# Refining a minibinder against a Methylosinus DUF1844 protein

The target was a DUF1844 domain-containing protein from Methylosinus, or possibly one domain of it. Its site was mostly helical, with aromatic and aliphatic side chains alongside charged ones.

Target sequence: MSAKEPIEEDITQTTASFALYSAYRLIVVVALAGIPLDESRLRDLETEALIDAAEVMEDMRPKASREAISSGLSVARELFEKYRSWRNSA

The starting binder had 64 residues, forming two helices joined by an acidic loop.

Starting sequence: PREAVALALELASEAQRKLDFLVARLEDDDDDDDDDDDSEFRAKIKELKEEMDKDMEETIKKLL

Predicted structure:
Amino acid sequence: MSAKEPIEEDITQTTASFALYSAYRLIVVVALAGIPLDESRLRDLETEALIDAAEVMEDMRPKASREAISSGLSVARELFEKYRSWRNSA
Amino acid sequence: PREAVALALELASEAQRKLDFLVARLEDDDDDDDDDDDSEFRAKIKELKEEMDKDMEETIKKLL
């Protein structure tokens, strides 16, 4: 009988949110610097945001499960793909 | 052009929505649990939300 950790969902959602926030900050830096944001640079920023989120969650990790963190990274990754797809179709 | 700014604002809005939902759920759950590890983590979530809200408000002003 598996027991669901009470903070597992909190960890997943925080991880995803931080990854999105980190990507936003990195894109703002690029935009304010006047640097073109091509597909290659966008993918690099998204990867850095995922790494940053994982590092932050490890710092906050008194009860963090690796599966919960990984789930949050997957949520963020799917949203990154969705927004890239939306941008390309415009 | 301004396409990068539009993407950044979409990401920020989604991050904000996720944290708003999370904090609202924490407040509704009436945290009677005295587990110090979970309590510290949840306090950090609220701190993160406050930092994010403040930063996004200031940044949006710069982009306008």

However plausible, all structures and binding effects here were predicted rather than measured.

## Candidate 1

The binder received proline in place of Ala12, arginine in place of Glu14, tryptophan in place of Leu26 and phenylalanine in place of Thr59. In silico, affinity fell far below that of the starting design, which remained the running best. No reliable pose emerged. Ala12 had touched target Tyr24 and Thr59 had hydrogen-bonded to it, so a helix-breaking proline and a missing hydroxyl were both plausible culprits.

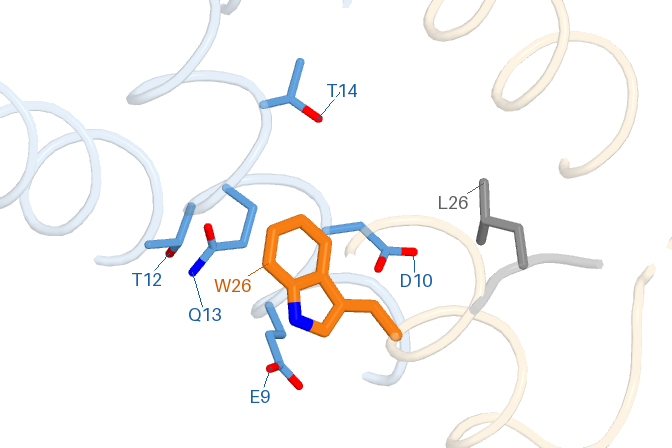
Tryptophan (orange) in place of Leu26 (gray), laid onto the earlier pose near target Asp10, Gln13 and Thr14 (blue). Here and below, any dashes link polar atoms that lie close in one sampled model; the text follows the consensus of the predictions, so the two can differ.

## Candidate 2

This candidate had glutamate in place of Leu22 and threonine in place of Asp55. According to the prediction, it bound far worse than the running best, and its position was uncertain. Leu22 had rested against target Asp10, which could repel a glutamate. Threonine also could not reproduce the salt bridge from Asp55 to target Arg25.

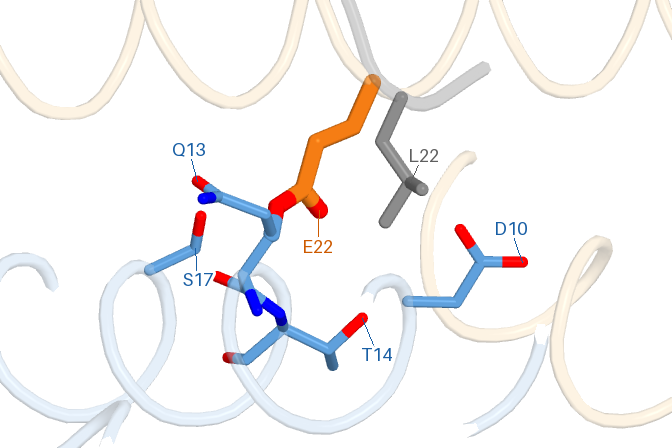
Glutamate in place of Leu22, with target Asp10, Gln13, Thr14 and Ser17.

## Candidate 3

Next came leucine in place of Ala8, histidine in place of binder Arg25 and methionine in place of Ile45. The modelled binder became much less sticky and could not be placed confidently. Leucine may have crowded target Ile27, which Ala8 had touched, while a mostly neutral histidine would poorly replace arginine's salt bridge to target Asp10.

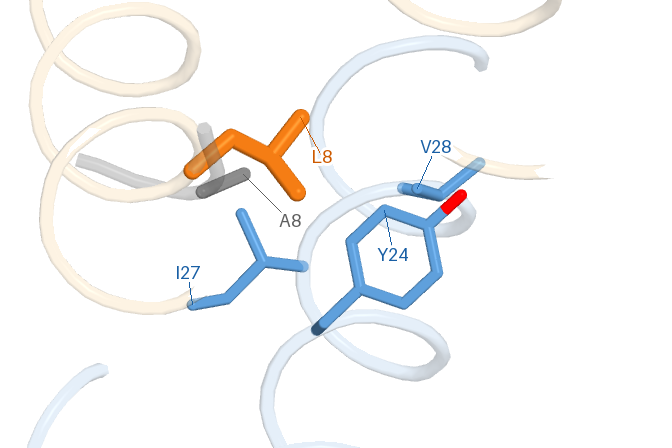
Leucine in place of Ala8, with target Tyr24, Ile27 and Val28.

## Candidate 4

The substitutions were valine in place of Ala8, tyrosine in place of Glu14, arginine in place of Leu48 and lysine in place of Leu63. Set against the running best, predicted binding was far inferior. There was no dependable structure, but the two leucines had covered target Phe18 and Leu32, greasy partners that probably suited charged replacements badly.

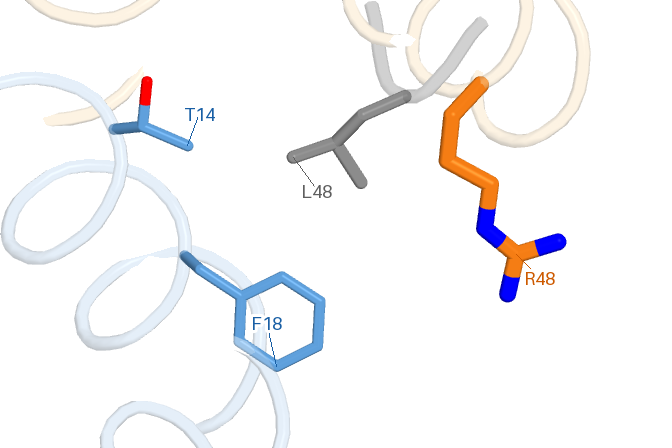
Arginine in place of Leu48, laid onto the earlier pose near target Thr14 and Phe18.

## Candidate 5

Helix 2 took asparagine in place of Lys44, isoleucine in place of Thr59 and histidine in place of Leu63. Calculations indicated that these strongly disfavored complex formation. Asn44 gained a hydrogen bond to the backbone of target Met60, and His63 still met target Leu32. However, target Tyr24 lost its hydrogen bond and packing with position 59, plus its contact with binder Leu11, which may have outweighed the gain.

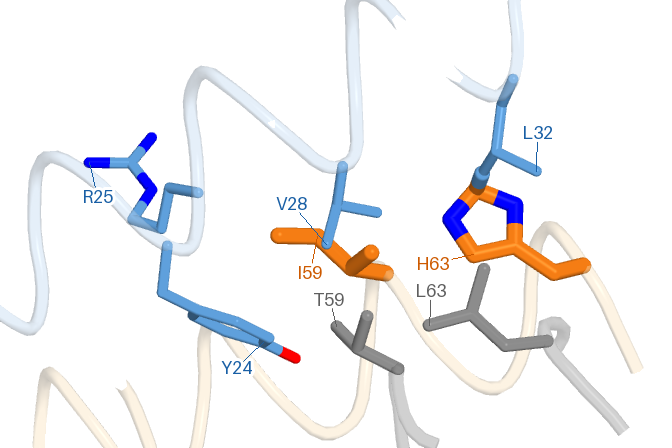
Isoleucine in place of Thr59 and histidine in place of Leu63, with target Tyr24, Val28 and Leu32.

## Candidate 6

Phenylalanine went in place of both Leu26 and Asp55. In silico, affinity improved, making this the running best. Position 55 traded a hydrogen bond to target Tyr21 and a salt bridge to target Arg25 for packing against both residues and Tyr24, suggesting that this aromatic patch welcomed another ring. Phe26 lay against target Asp10, which leucine had only grazed, and binder Ile45 settled onto target Thr14. Either substitution could have contributed.

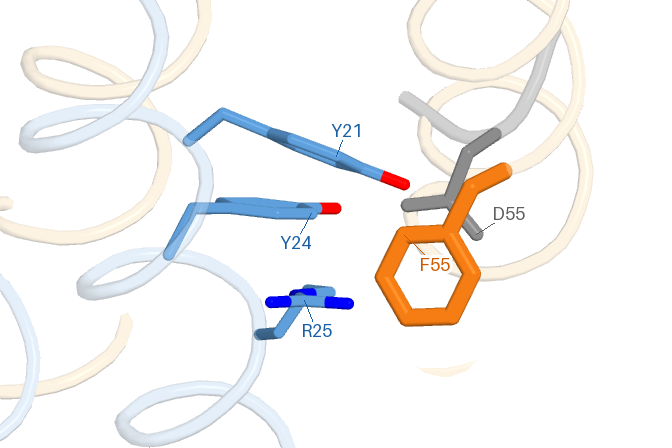
Phenylalanine in place of Asp55, with target Tyr21, Tyr24 and Arg25.

## Candidate 7

This one carried histidine in place of Leu7, arginine in place of Asp34 and leucine in place of Phe41. It was predicted to bind far worse than the running best. Phe41 had spanned target Ile7, Asp10, Ile11, Met57, Met60 and Arg61, whereas the smaller leucine reached only the isoleucines. His7 kept target Tyr83 but lost Ile27. Position 34 had no lasting contact either way, so reduced packing seemed the likelier cause.

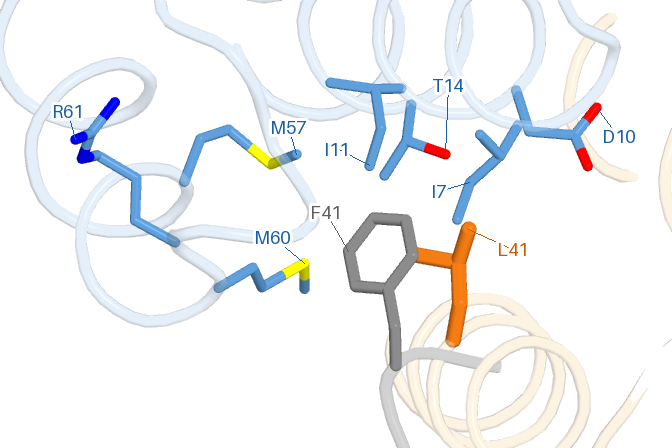
Leucine in place of Phe41, with target Ile7, Ile11, Met57 and Met60.

## Candidate 8

With glutamine in place of Leu11 and asparagine in place of Asp38, the binder was modelled as less sticky than the running best. Gln11 kept target Leu20 but shifted from Ala23 and Tyr24 to Phe80 and Tyr83. Asn38 made a hydrogen bond to target Arg61 where aspartate had formed a salt bridge. Both a polar amide among hydrophobic neighbors and the lost charge could have been costly.

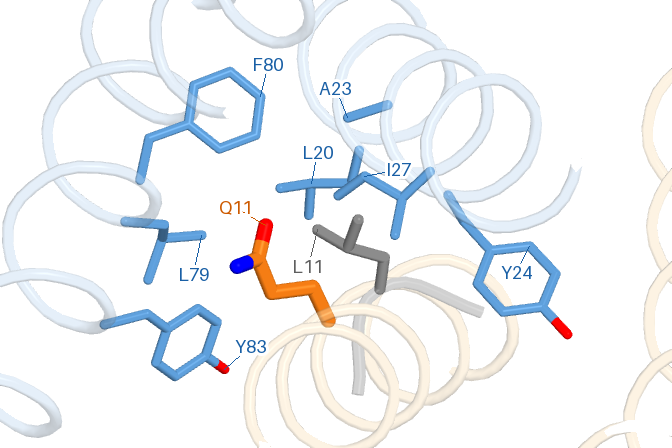
Glutamine in place of Leu11, with target Leu20, Tyr24, Phe80 and Tyr83.

## Candidate 9

The binder received tyrosine in place of Phe26, leucine in place of Asp37, alanine in place of Thr59 and leucine in place of Ile60. Compared with the running best, its computed binding was greatly inferior. Leu37 gave up the salt bridge to target Lys63, Ala59 let go of target Tyr24, Tyr26 only brushed target Asp10, and Leu60 made no stable contact. These losses probably added up.

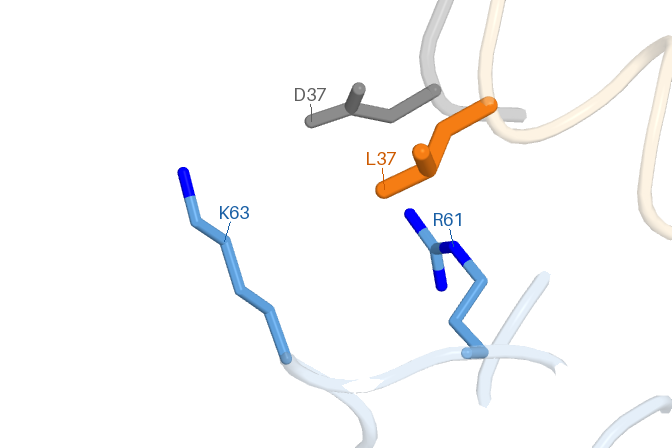
Leucine in place of Asp37, with target Arg61 and Lys63.

## Candidate 10

Here the binder had glutamine in place of Glu10 and valine in place of Ile45. Calculations indicated a roughly neutral effect on complex formation, and neither was kept. Valine preserved the contact with target Thr14, as suited a conservative change. Gln10 picked up target Tyr83, while binder Asp37 lost a backbone hydrogen bond to target Arg61.

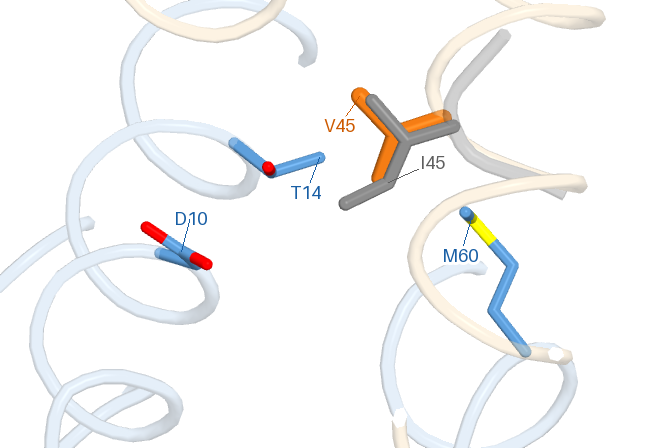
Valine in place of Ile45, with target Asp10, Thr14 and Met60.

## Candidate 11

This candidate combined arginine in place of Lys18, isoleucine in place of Leu19, tyrosine in place of Phe21 and glutamate in place of Asp37. In silico, affinity rose above the running best, and all four were carried forward. Arg18 exchanged packing on target Ala16, Ser17 and Leu20 for a hydrogen bond to Gln13, and binder Glu51 gained one to target Tyr21. Those bonds may have helped, since the other positions showed no gain: Ile19 eased off target Ser17, Glu37 lacked the salt bridge to target Lys63, and the binder's own Tyr21 had no steady partner on the target.

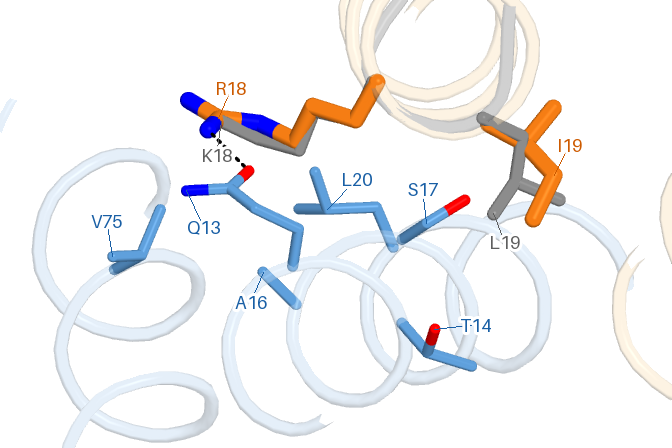
Arginine in place of Lys18 and isoleucine in place of Leu19, with target Gln13, Ser17 and Leu20.

## Candidate 12

Arginine went in place of Leu11, Glu37 and Glu51, with aspartate in place of Thr59. According to the prediction, binding was far worse than for the running best, with no trustworthy pose. Leu11 had nestled among target Leu20, Ala23, Tyr24 and Phe80, probably a poor home for a charge. The other three replaced residues had all made hydrogen bonds to the target.

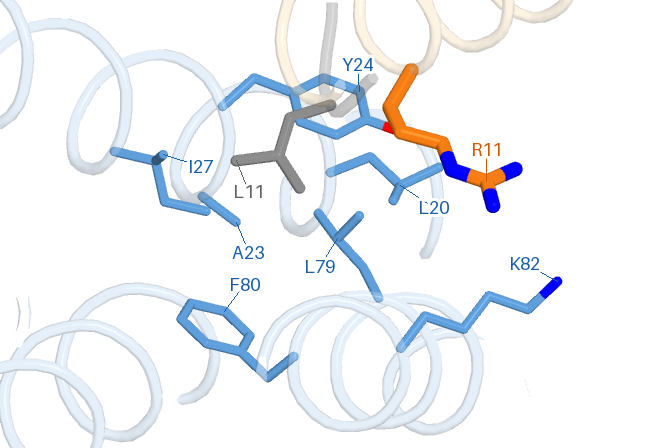
Arginine in place of Leu11, with target Leu20, Ala23, Tyr24 and Phe80.

## Candidate 13

Isoleucine in place of Ala4 and alanine in place of Phe26 left the modelled binder about as sticky as before, so the running best stood. Ile4 touched target Ala31 and Leu37 just as alanine had, while Ala26 lost target Asp10. The ring at 26 therefore looked dispensable, unless the larger residue at 4 compensated.

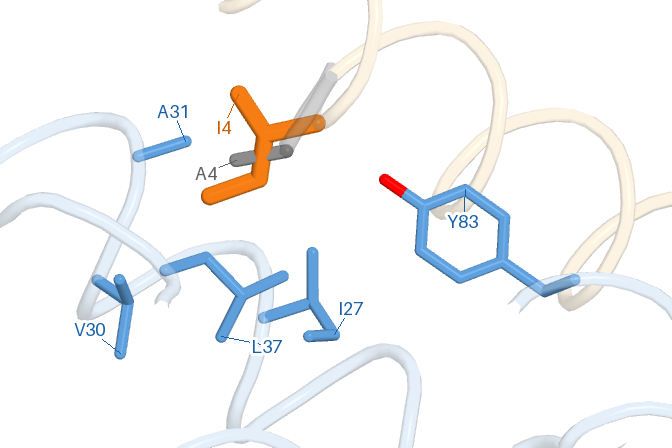
Isoleucine in place of Ala4, with target Ala31 and Leu37.

## Candidate 14

The substitutions were asparagine in place of Glu14 and phenylalanine in place of Leu48. Set against the running best, predicted binding was practically indistinguishable, and neither was retained. Asn14 added target Leu20 to the Leu79 contact, and Phe48 added target Ser17 to Phe18 and Tyr21. Binder Ala15, however, slipped off target Leu20 and Tyr21, perhaps cancelling the gains.

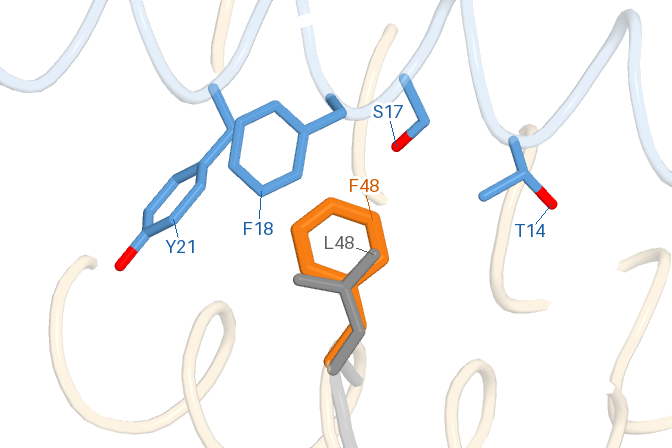
Phenylalanine in place of Leu48, with target Ser17, Phe18 and Tyr21.

## Candidate 15

The binder took threonine in place of Ala4, isoleucine in place of Ala6 and serine in place of Lys44. Calculations indicated that the set favored complex formation, and it became the running best. Ile6 reached target Trp86, which alanine had not engaged. Thr4 kept target Ala31 and Leu37, and Ser44 stayed against target Met60 without lysine's hydrogen bond. The new hydrophobic contact was a plausible but unisolated explanation, and it came despite binder Glu3 losing a salt bridge to target Arg87.

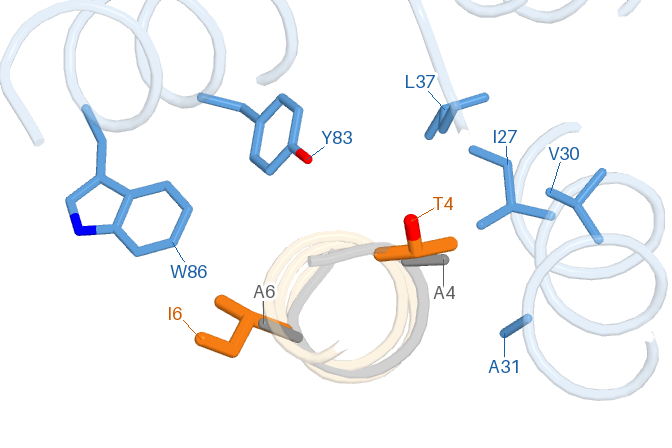
Threonine in place of Ala4 and isoleucine in place of Ala6, with target Ala31, Leu37 and Trp86.

## Candidate 16

This candidate had tyrosine in place of Leu11 and serine in place of Ile60. In silico, affinity declined sharply relative to the running best. The contacts did not explain it: Tyr11 lost target Leu79 but added Ile27, Tyr83 and a hydrogen bond to Glu46, and Ile60 had only skimmed target Tyr24. Crowding by tyrosine or destabilization of the binder's helix by serine were possibilities.

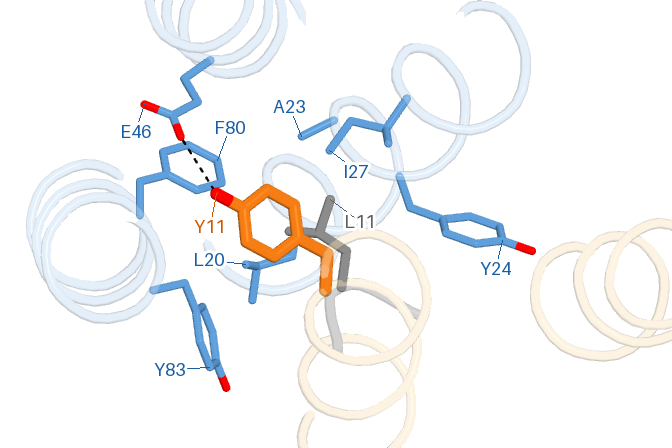
Tyrosine in place of Leu11, with target Tyr24, Ile27, Glu46 and Tyr83.

## Candidate 17

The binder received aspartate in place of Glu3, glutamine in place of Ile6, isoleucine in place of Leu11 and lysine in place of Arg42. It was predicted to bind worse than the running best. Asp3 lost the backbone hydrogen bond to target Tyr83 and scarcely reached Trp86, which Gln6 still touched. Ile11 gained target Tyr83 but lost Ala23, Leu79 and Phe80, hinting that shape mattered as well as hydrophobicity. Position 42 had little contact to lose.

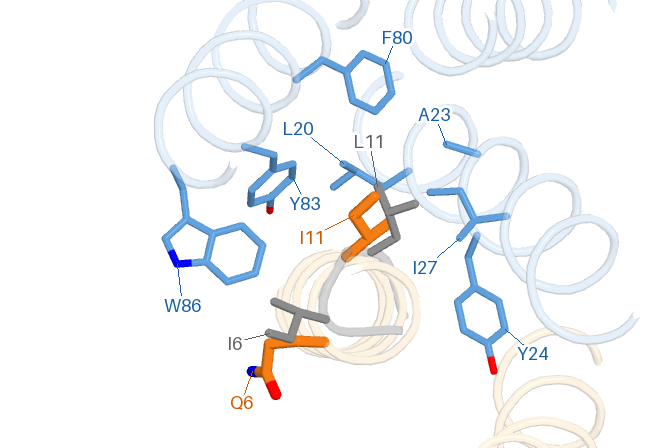
Isoleucine in place of Leu11 and glutamine in place of Ile6, with target Leu20, Tyr24, Tyr83 and Trp86.

## What the predictions favored

Candidate 15 was the overall best, with far better predicted binding than the start and a confidently modelled interface. It carried Thr4, Ile6, Arg18, Ile19, Tyr21, Phe26, Glu37, Ser44 and Phe55, accumulated from candidates 6, 11 and 15.

Final sequence: PRETVILALELASEAQRRIDYLVARFEDDDDDDDDDEDSEFRASIKELKEEMDKFMEETIKKLL

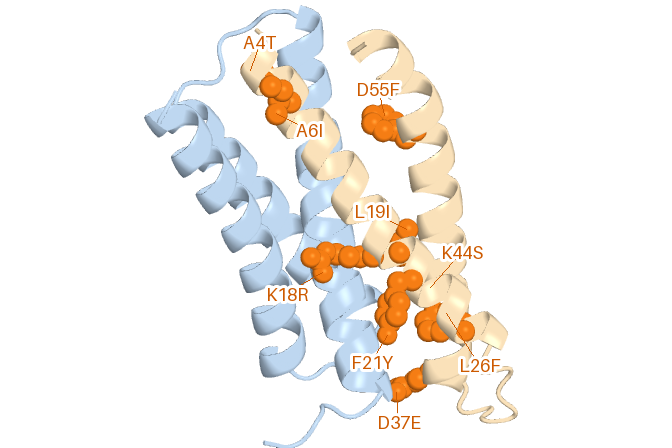
The final complex, with the target pale blue, the binder pale orange and side chains that differ from the start as orange spheres.

Because substitutions always came in groups, each positional preference was an inference. The predictions favored a hydrophobic face across both binder helices: leucine at 11 among target Leu20, Ala23, Tyr24 and Phe80, leucine at 7 against target Ile27, and phenylalanine at 41 over target Ile7, Ile11, Met57 and Met60. Around target Phe18, Tyr21 and Tyr24, they favored leucine or phenylalanine at binder position 48, an aromatic ring at 55 and a hydrogen-bonding threonine at 59. Every candidate that replaced Leu11 or Thr59 fared worse.

Toward the edges, the favored design offered isoleucine at 6 to target Trp86, arginines at 18 and 25 to target Gln13 and Asp10, and acidic residues at 37 and 38 to target Lys63 and Arg61. Binder positions 4, 26 and 45 appeared more forgiving. The predictions argued against proline within helix 1, larger residues at 8, an acid at 22 facing target Asp10, a smaller side chain at 41, and charges on the hydrophobic face.